# Fitting a nanobody to the helical face of a RelE/ParE toxin

A surface that mixes charged and nonpolar groups poses a double problem. A binder gains by covering exposed hydrocarbon, but in doing so it strips water from nearby charges, which then need new partners. The site studied here, on a type II toxin-antitoxin system RelE/ParE family toxin from Parabacteroides, was of this kind: a mostly helical face with aromatic and aliphatic side chains among carboxylates and lysines.

Target sequence: MTIKWSKSAKKDLDNIYDFYSNHSEMLATKIYNSLIDDADRLLQFPFMAPKELLLTDEAKEYRSLISNKHYKIIYYVKRNTIRIAAVWDCRQNTKRLKKLFNH

Starting nanobody (VHH) sequence: EVQLLESGGGLVQPGGSLRLSCAASGFTFSLSAMSWVRQAPGKGPEWVSGITGRIDIEYYADSVKGRFTISRDNSKNTLYLQMNSLRAEDTAVYYCAKGSGPRSVENIDYRGQGTLVTVSS

Predicted starting complex, target first:
């Protein structure tokens, strides 16, 4: 079982890191590592997170793992690979989340 | 102990390319954020580029975006900087650095001896 971070998910991490690094490099690094630590739990328990109800009409079966209280790590499992599709701030408008996946 | 050894510097004409390497040892390379910092004669250090540990997220100073590419090979414990479209203002000693994050000169714990890059006609 392996984890693959999509280009979009890496950009989400970049944006999150940049947001916190304007105030503290140490905090940004802590949050970055915490997000990856939480995603790594999926290697042992790929289906631990519930299905993402806002994305049920997508072709892939997306799941969302809560990390750092207000981020969703949005992923799906294909064969032997956990594919991280996005890291979403739950405080954002849910219509925006659905729009990102309708392309 | 942490050891960082830069190589690949030299003299190159404007518009040319160089690839810098940094051999790393004494720590778990794949988990560590790494960066390139440069220092031109008579100037303070300038952060150039960084890359996160664990997954490879790349960061660039505005002055080098689109021209330089940072990369790492965790199987060889080696950090790289591909420098294209070099300009005279890129002339500096380039240092490989290990720190707590990929974007901070302030949090550099270790750096190597440096490798000189001279861009001149």
């Amino acid at each position: 079982m392996t984890i693959k971070w999509s280009k979009s998910a890496k950009k989400d991490l970049d944006n999150i890191y940049d947001f916190y690094s304007n105030h503290s490099e140490m905090l940004a690094t802590k949050i970055y590592n915490s997000l990856i630590d939480d995603a790594d739990r999926l290697l042992q328990f790929p289906f631990m997170a519930p299905k993402e109800l806002l994305l049920t009409d997508e072709a892939k079966e997306y799941r969302s793992l809560i990390s750092n209280k207000h981020y969703k790590i949005i992923y799906y499992v294909k064969r032997n690979t956990i594919r991280i599709a996005a890291v979403w701030d739950c405080r954002q408008n849910t219509k925006r989340l659905k729009k990102l996946f309708n392309h | 102990e942490v050891q960082l050894l830069e190589s690949g510097g030299g003299l190159v004409q404007p518009g040319g390319s160089l690839r810098l390497s940094c051999a790393a040892s004494g720590f778990t390379f794949s988990l560590s954020a790494m960066s390139w910092v440069r220092q031109a004669p008579g100037k303070g250090p300038e952060w150039v580029s960084g890359i996160t540990g664990r997954i490879d997220i790349e960061y660039y100073a505005d002055s080098v975006k689109g021209r330089f590419t940072i990369s790492r090979d965790n199987s060889k414990n080696t950090l790289y900087l591909q420098m294209n479209s070099l300009r005279a203002e890129d002339t500096a000693v380039y240092y490989c650095a290990k720190g707590s994050g990929p974007r901070s000169v302030e949090n550099i714990d270790y750096r190597g001896q440096g490798t000189l890059v001279t861009v001149s006609s």

Every structure, gain, loss and neutral effect described here was a computational estimate, not a measurement. Residues are numbered sequentially along each chain, without an antibody numbering scheme. Each mutant was made by editing the running best, initially the starting nanobody, and was compared with it.

## T52N+R54L

In the binder's CDR2 loop, Thr52 lay against target Tyr32 and hydrogen-bonded to it, while Arg54 touched target Ile36 and formed salt bridges with Asp37 and Asp40. Compared with the running best, the binder carrying T52N+R54L showed a large loss of predicted affinity and was set aside. No reliable binding geometry emerged. Leucine cannot pair with carboxylates, a plausible cost, although Asn52 may also have contributed.

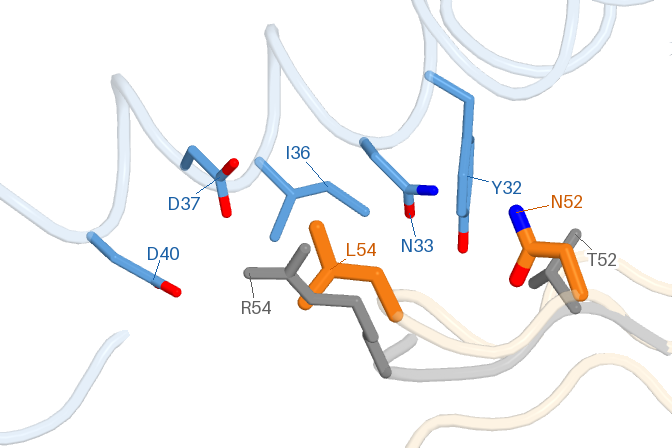
T52N+R54L overlaid on the earlier pose near target Tyr32, Ile36, Asp37 and Asp40, with old side chains gray, new ones orange and target residues blue. The close-ups each come from a single predicted structure, whose polar contacts are dashed; a bond that most other predictions lack is treated as absent in the text.

## R54V+I55M

Beside the salt-bridging Arg54, binder Ile55 nestled among target Trp5, Leu13, Tyr32 and Ile36. Modelled binding after R54V+I55M deteriorated sharply, and neither edit was kept. The mutant could not be placed with confidence. Valine removed a positive charge, and methionine put a flexible chain where a compact, branched one had fitted; either could have weakened the interface.

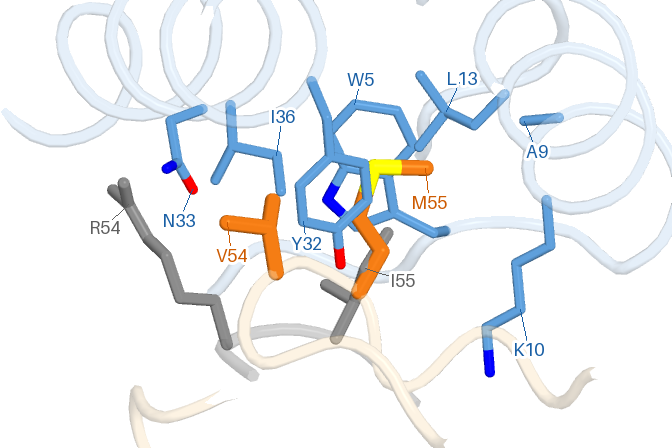
R54V+I55M superimposed on the earlier pose, with target Trp5, Leu13, Tyr32 and Ile36.

## I57R+P102A

Binder Ile57 rested against target Lys10 and Leu13, and Pro102, in the binder's CDR3, lay on target Tyr17. Per the model, I57R+P102A probably impaired recognition severely, so the start was retained. The new contacts were uncertain. Arginine may have been repelled by target Lys10, and alanine lacks the ring with which proline stiffens a loop and covers an aromatic face.

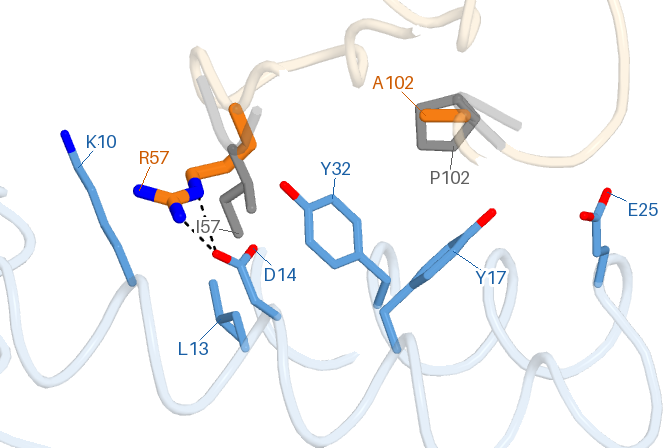
I57R+P102A with target Lys10, Leu13, Asp14 and Tyr17.

## T52V+I55Y

Binder Thr52 and Ile55 both touched target Tyr32, the threonine also through a hydrogen bond. Predicted binding after T52V+I55Y was far worse than that of the running best, which stayed in place. No dependable pose was found. Valine has threonine's shape without its hydroxyl, and tyrosine may have been too bulky for the nonpolar patch around target Trp5.

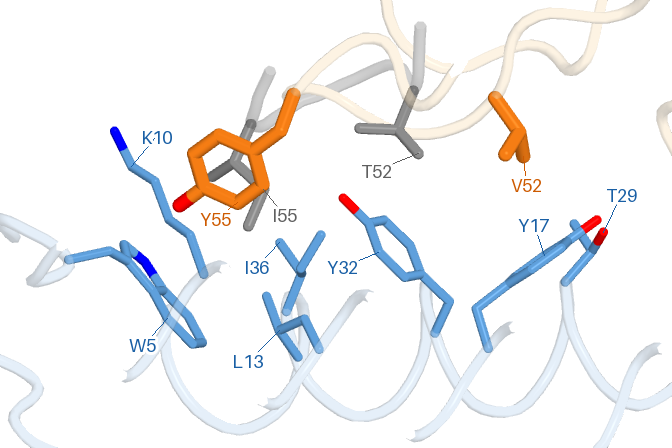
T52V+I55Y with target Trp5, Leu13, Tyr32 and Ile36.

## I57H+R103F

Binder Ile57 covered target Lys10 and Leu13, while binder Arg103 formed a salt bridge with target Asp18. Relative to the running best, I57H+R103F showed a large loss of computed affinity and was dropped. Its placement was unresolved. The pair made a nonpolar contact more polar and a charged contact nonpolar, so both may have become mismatched.

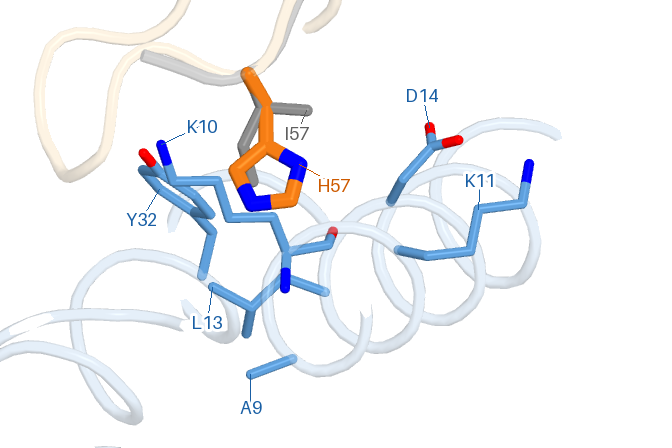
I57H from this mutant, laid onto the earlier pose near target Lys10, Leu13 and Asp14.

## T52N+S100L

Binder Thr52 hydrogen-bonded to target Tyr32, and binder Ser100 used its backbone to bond to target Thr29. Predicted binding after T52N+S100L deteriorated, and the edits were discarded. There was no trustworthy geometry to inspect. A backbone bond can survive a side-chain swap, so any cost of leucine more likely came from bulk or loop shape; asparagine's share was unknown.

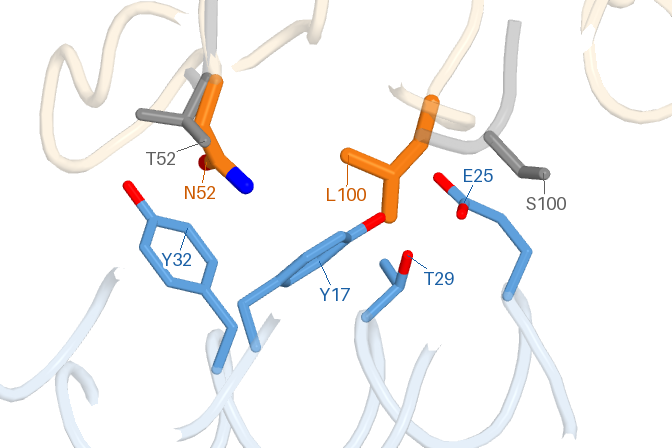
T52N+S100L overlaid on the earlier pose, with target Tyr17, Thr29 and Tyr32.

## P102N

The ring of binder Pro102 sat against target Tyr17. According to the model, P102N probably impaired recognition greatly, and proline was kept. Although no convincing pose resulted, this single edit showed that the position mattered in the starting design. Polar, more flexible asparagine presumably replaced neither the ring contact nor the restraint on CDR3.

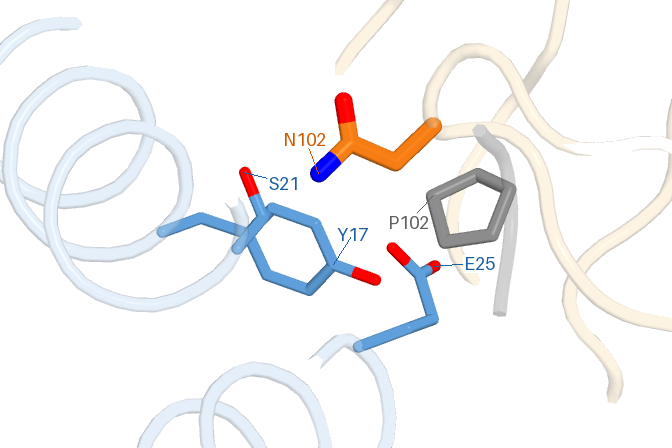
P102N laid onto the earlier pose beside target Tyr17, Ser21 and Glu25.

## R103W

Binder Arg103 paired with target Asp18. Computed binding after R103W was far worse than that of the running best, so arginine remained. The mutant had no well-defined position on the target. Tryptophan offers ample surface but no charge, which suggested that this acidic spot suited a flexible cation better than a large ring.

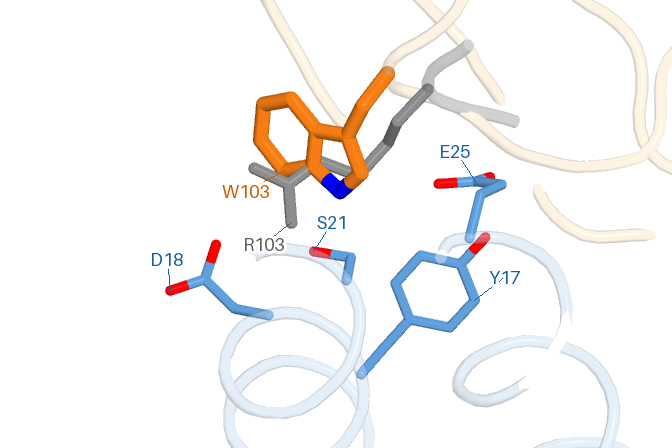
R103W superimposed on the earlier pose near target Tyr17, Asp18 and Ser21.

## S104R

Binder Ser104, in CDR3, had no lasting contact with the target. In comparison to the running best, the binder carrying S104R showed a gain in predicted affinity and took its place. Arg104 formed a salt bridge with target Glu25, and binder Arg103 now also pressed against target Asp18. The long, positive side chain apparently reached a carboxylate that serine was too short to use.

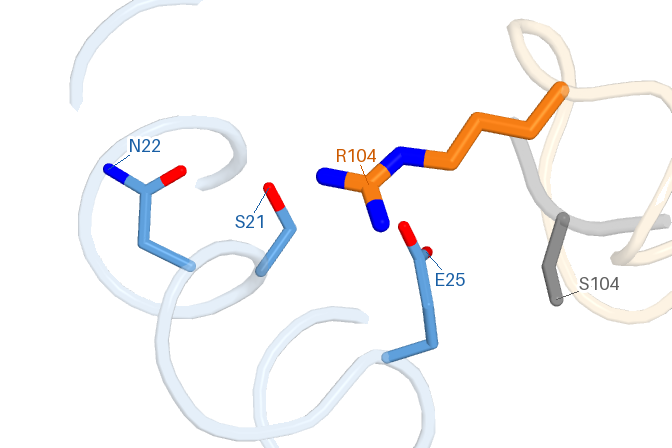
S104R with target Ser21, Asn22 and Glu25.

## R54S+I57E

Binder Arg54 now hydrogen-bonded to target Asn33 as well as meeting Ile36, Asp37 and Asp40; binder Ile57 still touched target Lys10 and Leu13. Modelled binding after R54S+I57E deteriorated steeply, leaving the S104R design in place. No reliable complex was obtained. Both edits made the binder more negative, probably a liability against a face so rich in aspartate.

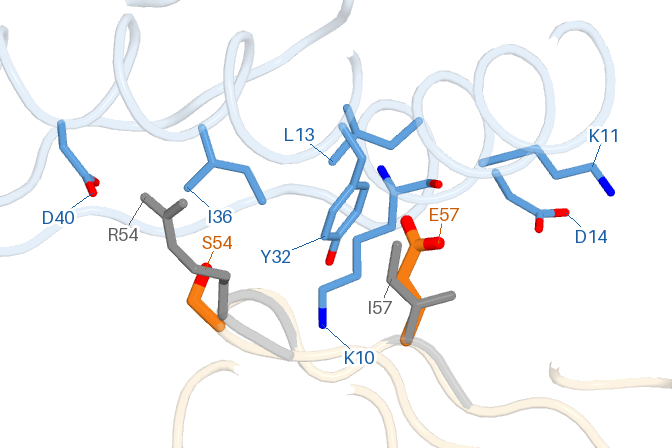
R54S+I57E overlaid on the earlier pose, with target Lys10, Asp14, Ile36 and Asp40.

## T52M+Y59K

Binder Thr52 and Tyr59 touched and hydrogen-bonded to target Tyr32 and Asp14, respectively. Per the model, T52M+Y59K probably enhanced recognition, and both edits joined S104R in the running best.

Met52 gave up the hydrogen bond but spanned target Tyr17 and Tyr32, while Lys59 lay against target Asp14 and formed a salt bridge with it. The pose shifted, bringing binder Ala33 onto target Tyr17 and binder Ile57 onto target Asp14. In exchange, binder Pro102 left target Tyr17, and binder Arg103 and Arg104 lost salt bridges to target Asp14 and Glu25, respectively. Methionine's pliable, polarizable chain suits aromatic rings, and lysine complements aspartate. Together they may have outweighed the CDR3 losses, but neither was tested alone.

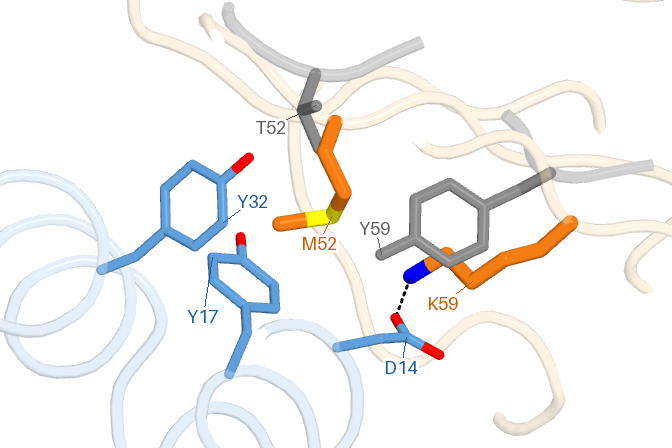
T52M+Y59K with target Asp14, Tyr17 and Tyr32.

## M52T+S100L

Binder Met52 bridged target Tyr17 and Tyr32, and binder Ser100 now leaned on that same Tyr17. Predicted binding after M52T+S100L was worse than that of the running best, and the pair was not adopted. Thr52 recovered its hydrogen bond to target Tyr32 but did not reach Tyr17, and Leu100 only grazed target Glu25. Binder Ala33 and Lys59 also lost their packing against target Tyr17 and Asp14, respectively. Uncovering Tyr17 was a likely cost, to which either edit could have contributed.

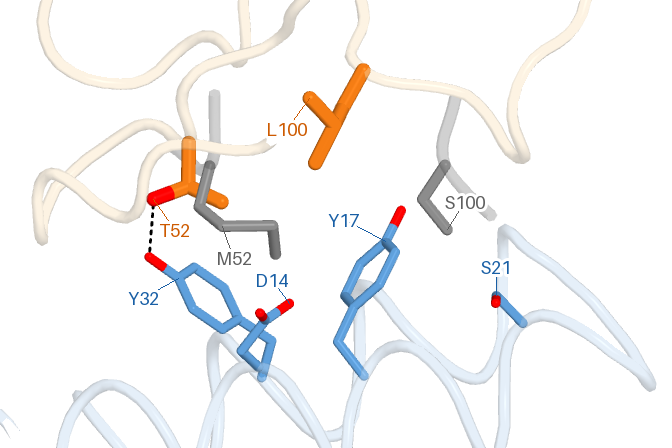
M52T+S100L with target Asp14, Tyr17, Ser21 and Tyr32.

## G53M+I57Y

Binder Gly53 made a backbone hydrogen bond to target Tyr32, and binder Ile57 touched target Lys10 and Asp14. Against the running best, G53M+I57Y showed a gain in computed affinity, and both edits were carried forward. Met53 kept the backbone bond and added packing against target Thr29 and Tyr32. Tyr57 preserved isoleucine's contacts and extended to target Lys11. Covering more surface without losing existing interactions plausibly explained the gain, though the credit could not be divided.

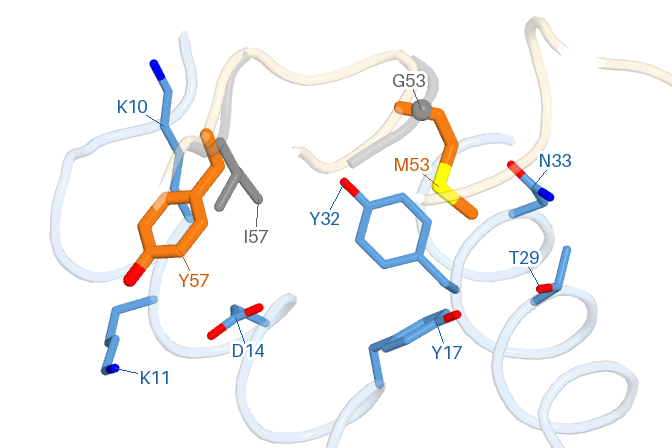
G53M+I57Y with target Lys10, Lys11, Asp14, Thr29 and Tyr32.

## R104Y

By this stage binder Arg104 merely brushed target Ser21 and Asn22. Predicted binding after R104Y deteriorated greatly, and arginine was retained. Tyr104 found no stable partner, and the pose moved. Binder Ala33 and Met52 left target Tyr17, and binder Leu31 lost its backbone bond to target Asn33. Binder Met52, Ile55 and Pro102 gained contacts with target Asp14, Leu13 and Tyr17, respectively. Arginine's faint contacts did not explain so large an effect; longer-range attraction or loop shape may have been involved.

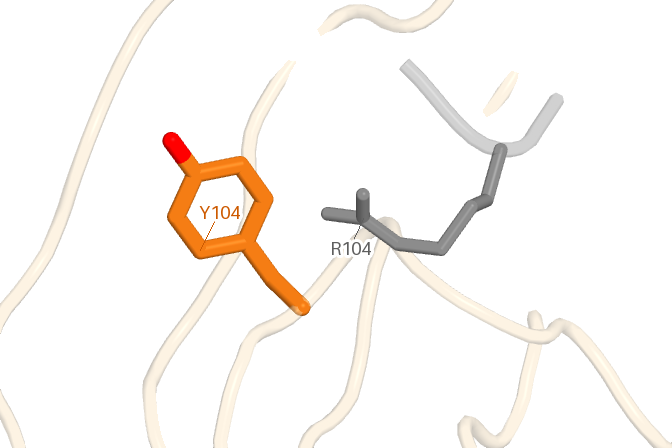
R104Y with the old binder laid onto the new pose and no target residue near enough to be drawn.

## A33S+Y57E

Binder Ala33, in CDR1, touched target Tyr17, while binder Tyr57 lay across target Lys10, Lys11 and Asp14. The model indicated that A33S+Y57E probably impaired recognition severely, and the mutant was rejected. Ser33 held no steady contact. Glu57 still touched target Lys10 but brought its negative charge close to Asp14. As the pose shifted, binder Leu31, Met52 and Met53 lost contacts with target Asn33, Tyr17 and Thr29, respectively, although binder Ile55 gained a backbone bond to target Lys10. Charge repulsion was a likely cause, perhaps compounded by serine's polarity.

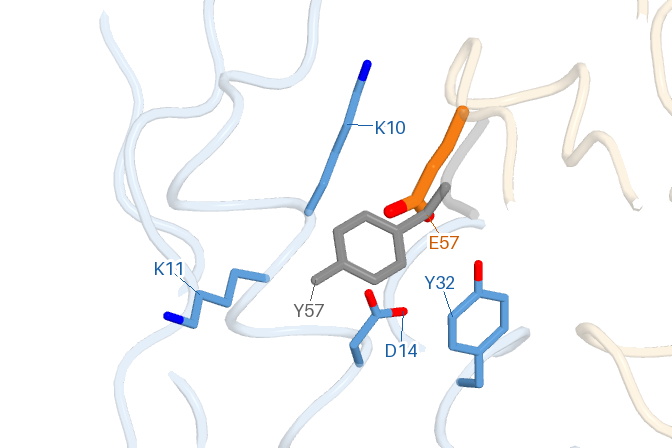
Y57E from this mutant, with target Lys10, Lys11 and Asp14.

## S32T

Binder Ser32 made only glancing contact with target Glu25. Expected binding after S32T was on par with that of the running best, which was left unchanged. Thr32 skimmed the same glutamate, so its extra methyl group seemingly found little to gain or disturb at the interface's edge.

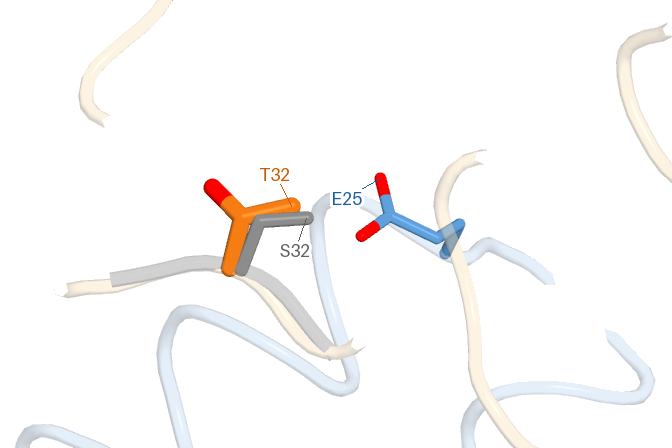
S32T beside target Glu25.

## R54S+R104L

Binder Arg54 hydrogen-bonded to the backbone and side chain of target Asn33, touched Ile36 and paired with Asp37 and Asp40. Binder Arg104 lightly touched target Ser21 and Asn22. Compared with the running best, R54S+R104L showed a large loss of predicted affinity and was set aside. Its binding geometry was uncertain. Serine could hardly reproduce arginine's network, but the R104Y result cautioned against blaming position 54 alone.

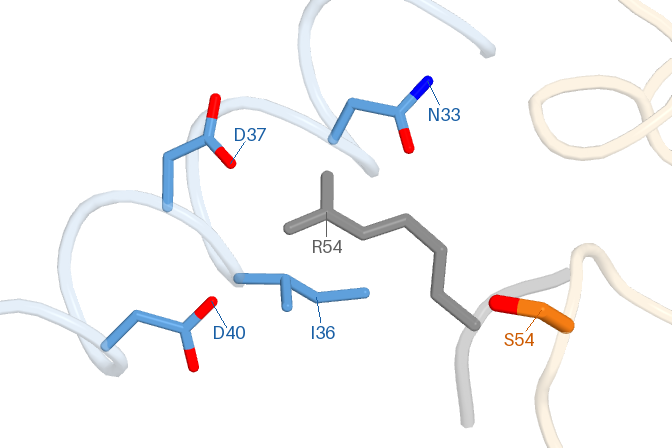
R54S from this mutant, overlaid on the earlier pose with target Asn33, Ile36, Asp37 and Asp40.

## R54E+D56G

Binder Arg54 paired with target Asp37 and Asp40, and the backbone of binder Asp56 bonded to target Lys10. Computed binding after R54E+D56G deteriorated sharply, and neither edit was kept. No credible pose emerged. In the earlier geometry glutamate would have faced like charges, and glycine may also have loosened CDR2.

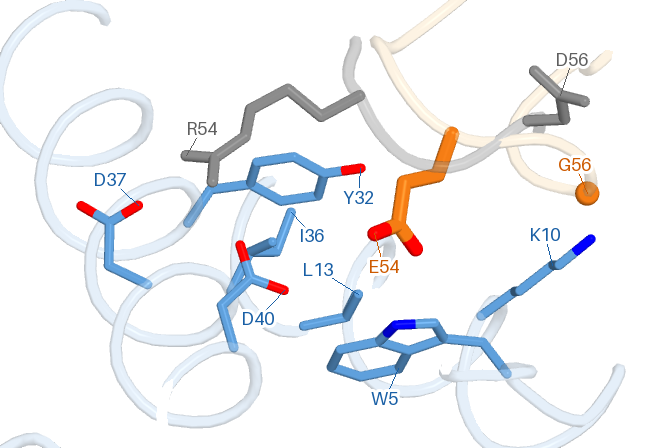
R54E+D56G laid onto the earlier pose near target Lys10, Ile36, Asp37 and Asp40.

## D56G+S100G

Binder Asp56 held target Lys10 through a backbone bond, while binder Ser100 only just reached target Asp14 and Tyr17. Per the model, D56G+S100G probably impaired recognition, so the running best stood. Gly56 made no persistent contact, and Gly100 grazed target Tyr17. Binder Met53 lost its hold on target Thr29 and Tyr32, although binder Arg54 picked up Tyr32 and binder Met52 reached target Asp14. Glycine's backbone freedom may have let the loops rearrange unfavorably.

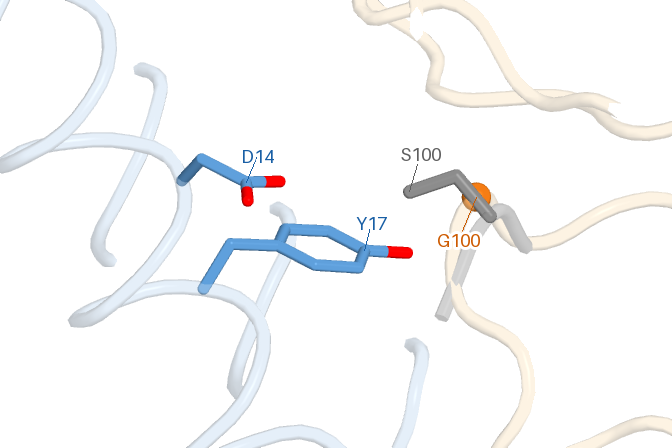
S100G from this mutant, with target Asp14 and Tyr17.

## The overall best: T52M+G53M+I57Y+Y59K+S104R

The running best established by G53M+I57Y was the best design overall. It was predicted to bind far better than the start, and its interface was modelled with confidence.

Final sequence: EVQLLESGGGLVQPGGSLRLSCAASGFTFSLSAMSWVRQAPGKGPEWVSGIMMRIDYEKYADSVKGRFTISRDNSKNTLYLQMNSLRAEDTAVYYCAKGSGPRRVENIDYRGQGTLVTVSS

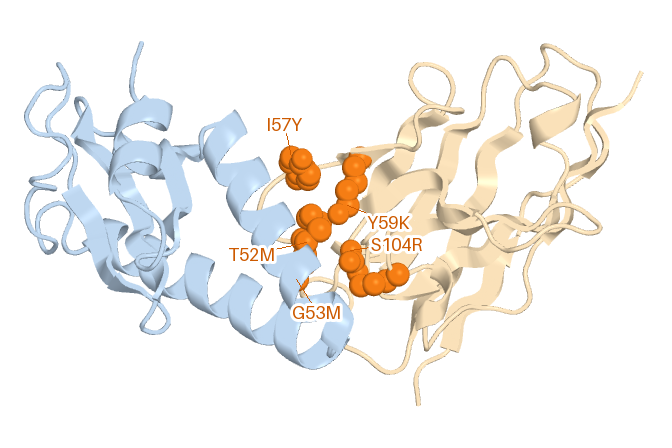
The whole final complex, with the target pale blue, the binder pale orange and side chains that differ from the start as orange spheres.

## What this target wants from a binder

The predictions favored an interface carried mainly by CDR2, with nonpolar side chains over the target's hydrophobic residues. Flexible methionines at binder positions 52 and 53 together covered target Tyr17, Thr29 and Tyr32, helped at Tyr17 by the binder's small Ala33. Branched Ile55 met target Trp5, Lys10 and Ile36, and the broad, neutral ring of Tyr57 lay across target Lys10, Lys11 and Asp14. These preferences came from paired edits, so individual contributions remained inferences.

Around that core, the predictions favored positive charge: binder Arg54 for target Asp37 and Asp40, and binder Lys59 for target Asp14. The binder's unedited Lys98 paired with target Glu25. Single edits supported arginine at binder position 104, even with little direct contact, and Pro102 and Arg103 in the starting pose.

The predictions argued against replacing binder Arg54, since every mutant lacking it fared far worse, although each carried a second edit. They also disfavored mutants with glutamate at 57, methionine or tyrosine at 55, glycine at 56, leucine at 100, or an aromatic ring at 103 or 104. Overall, they favored widening nonpolar contact over the target's tyrosines while keeping cations opposite its carboxylates.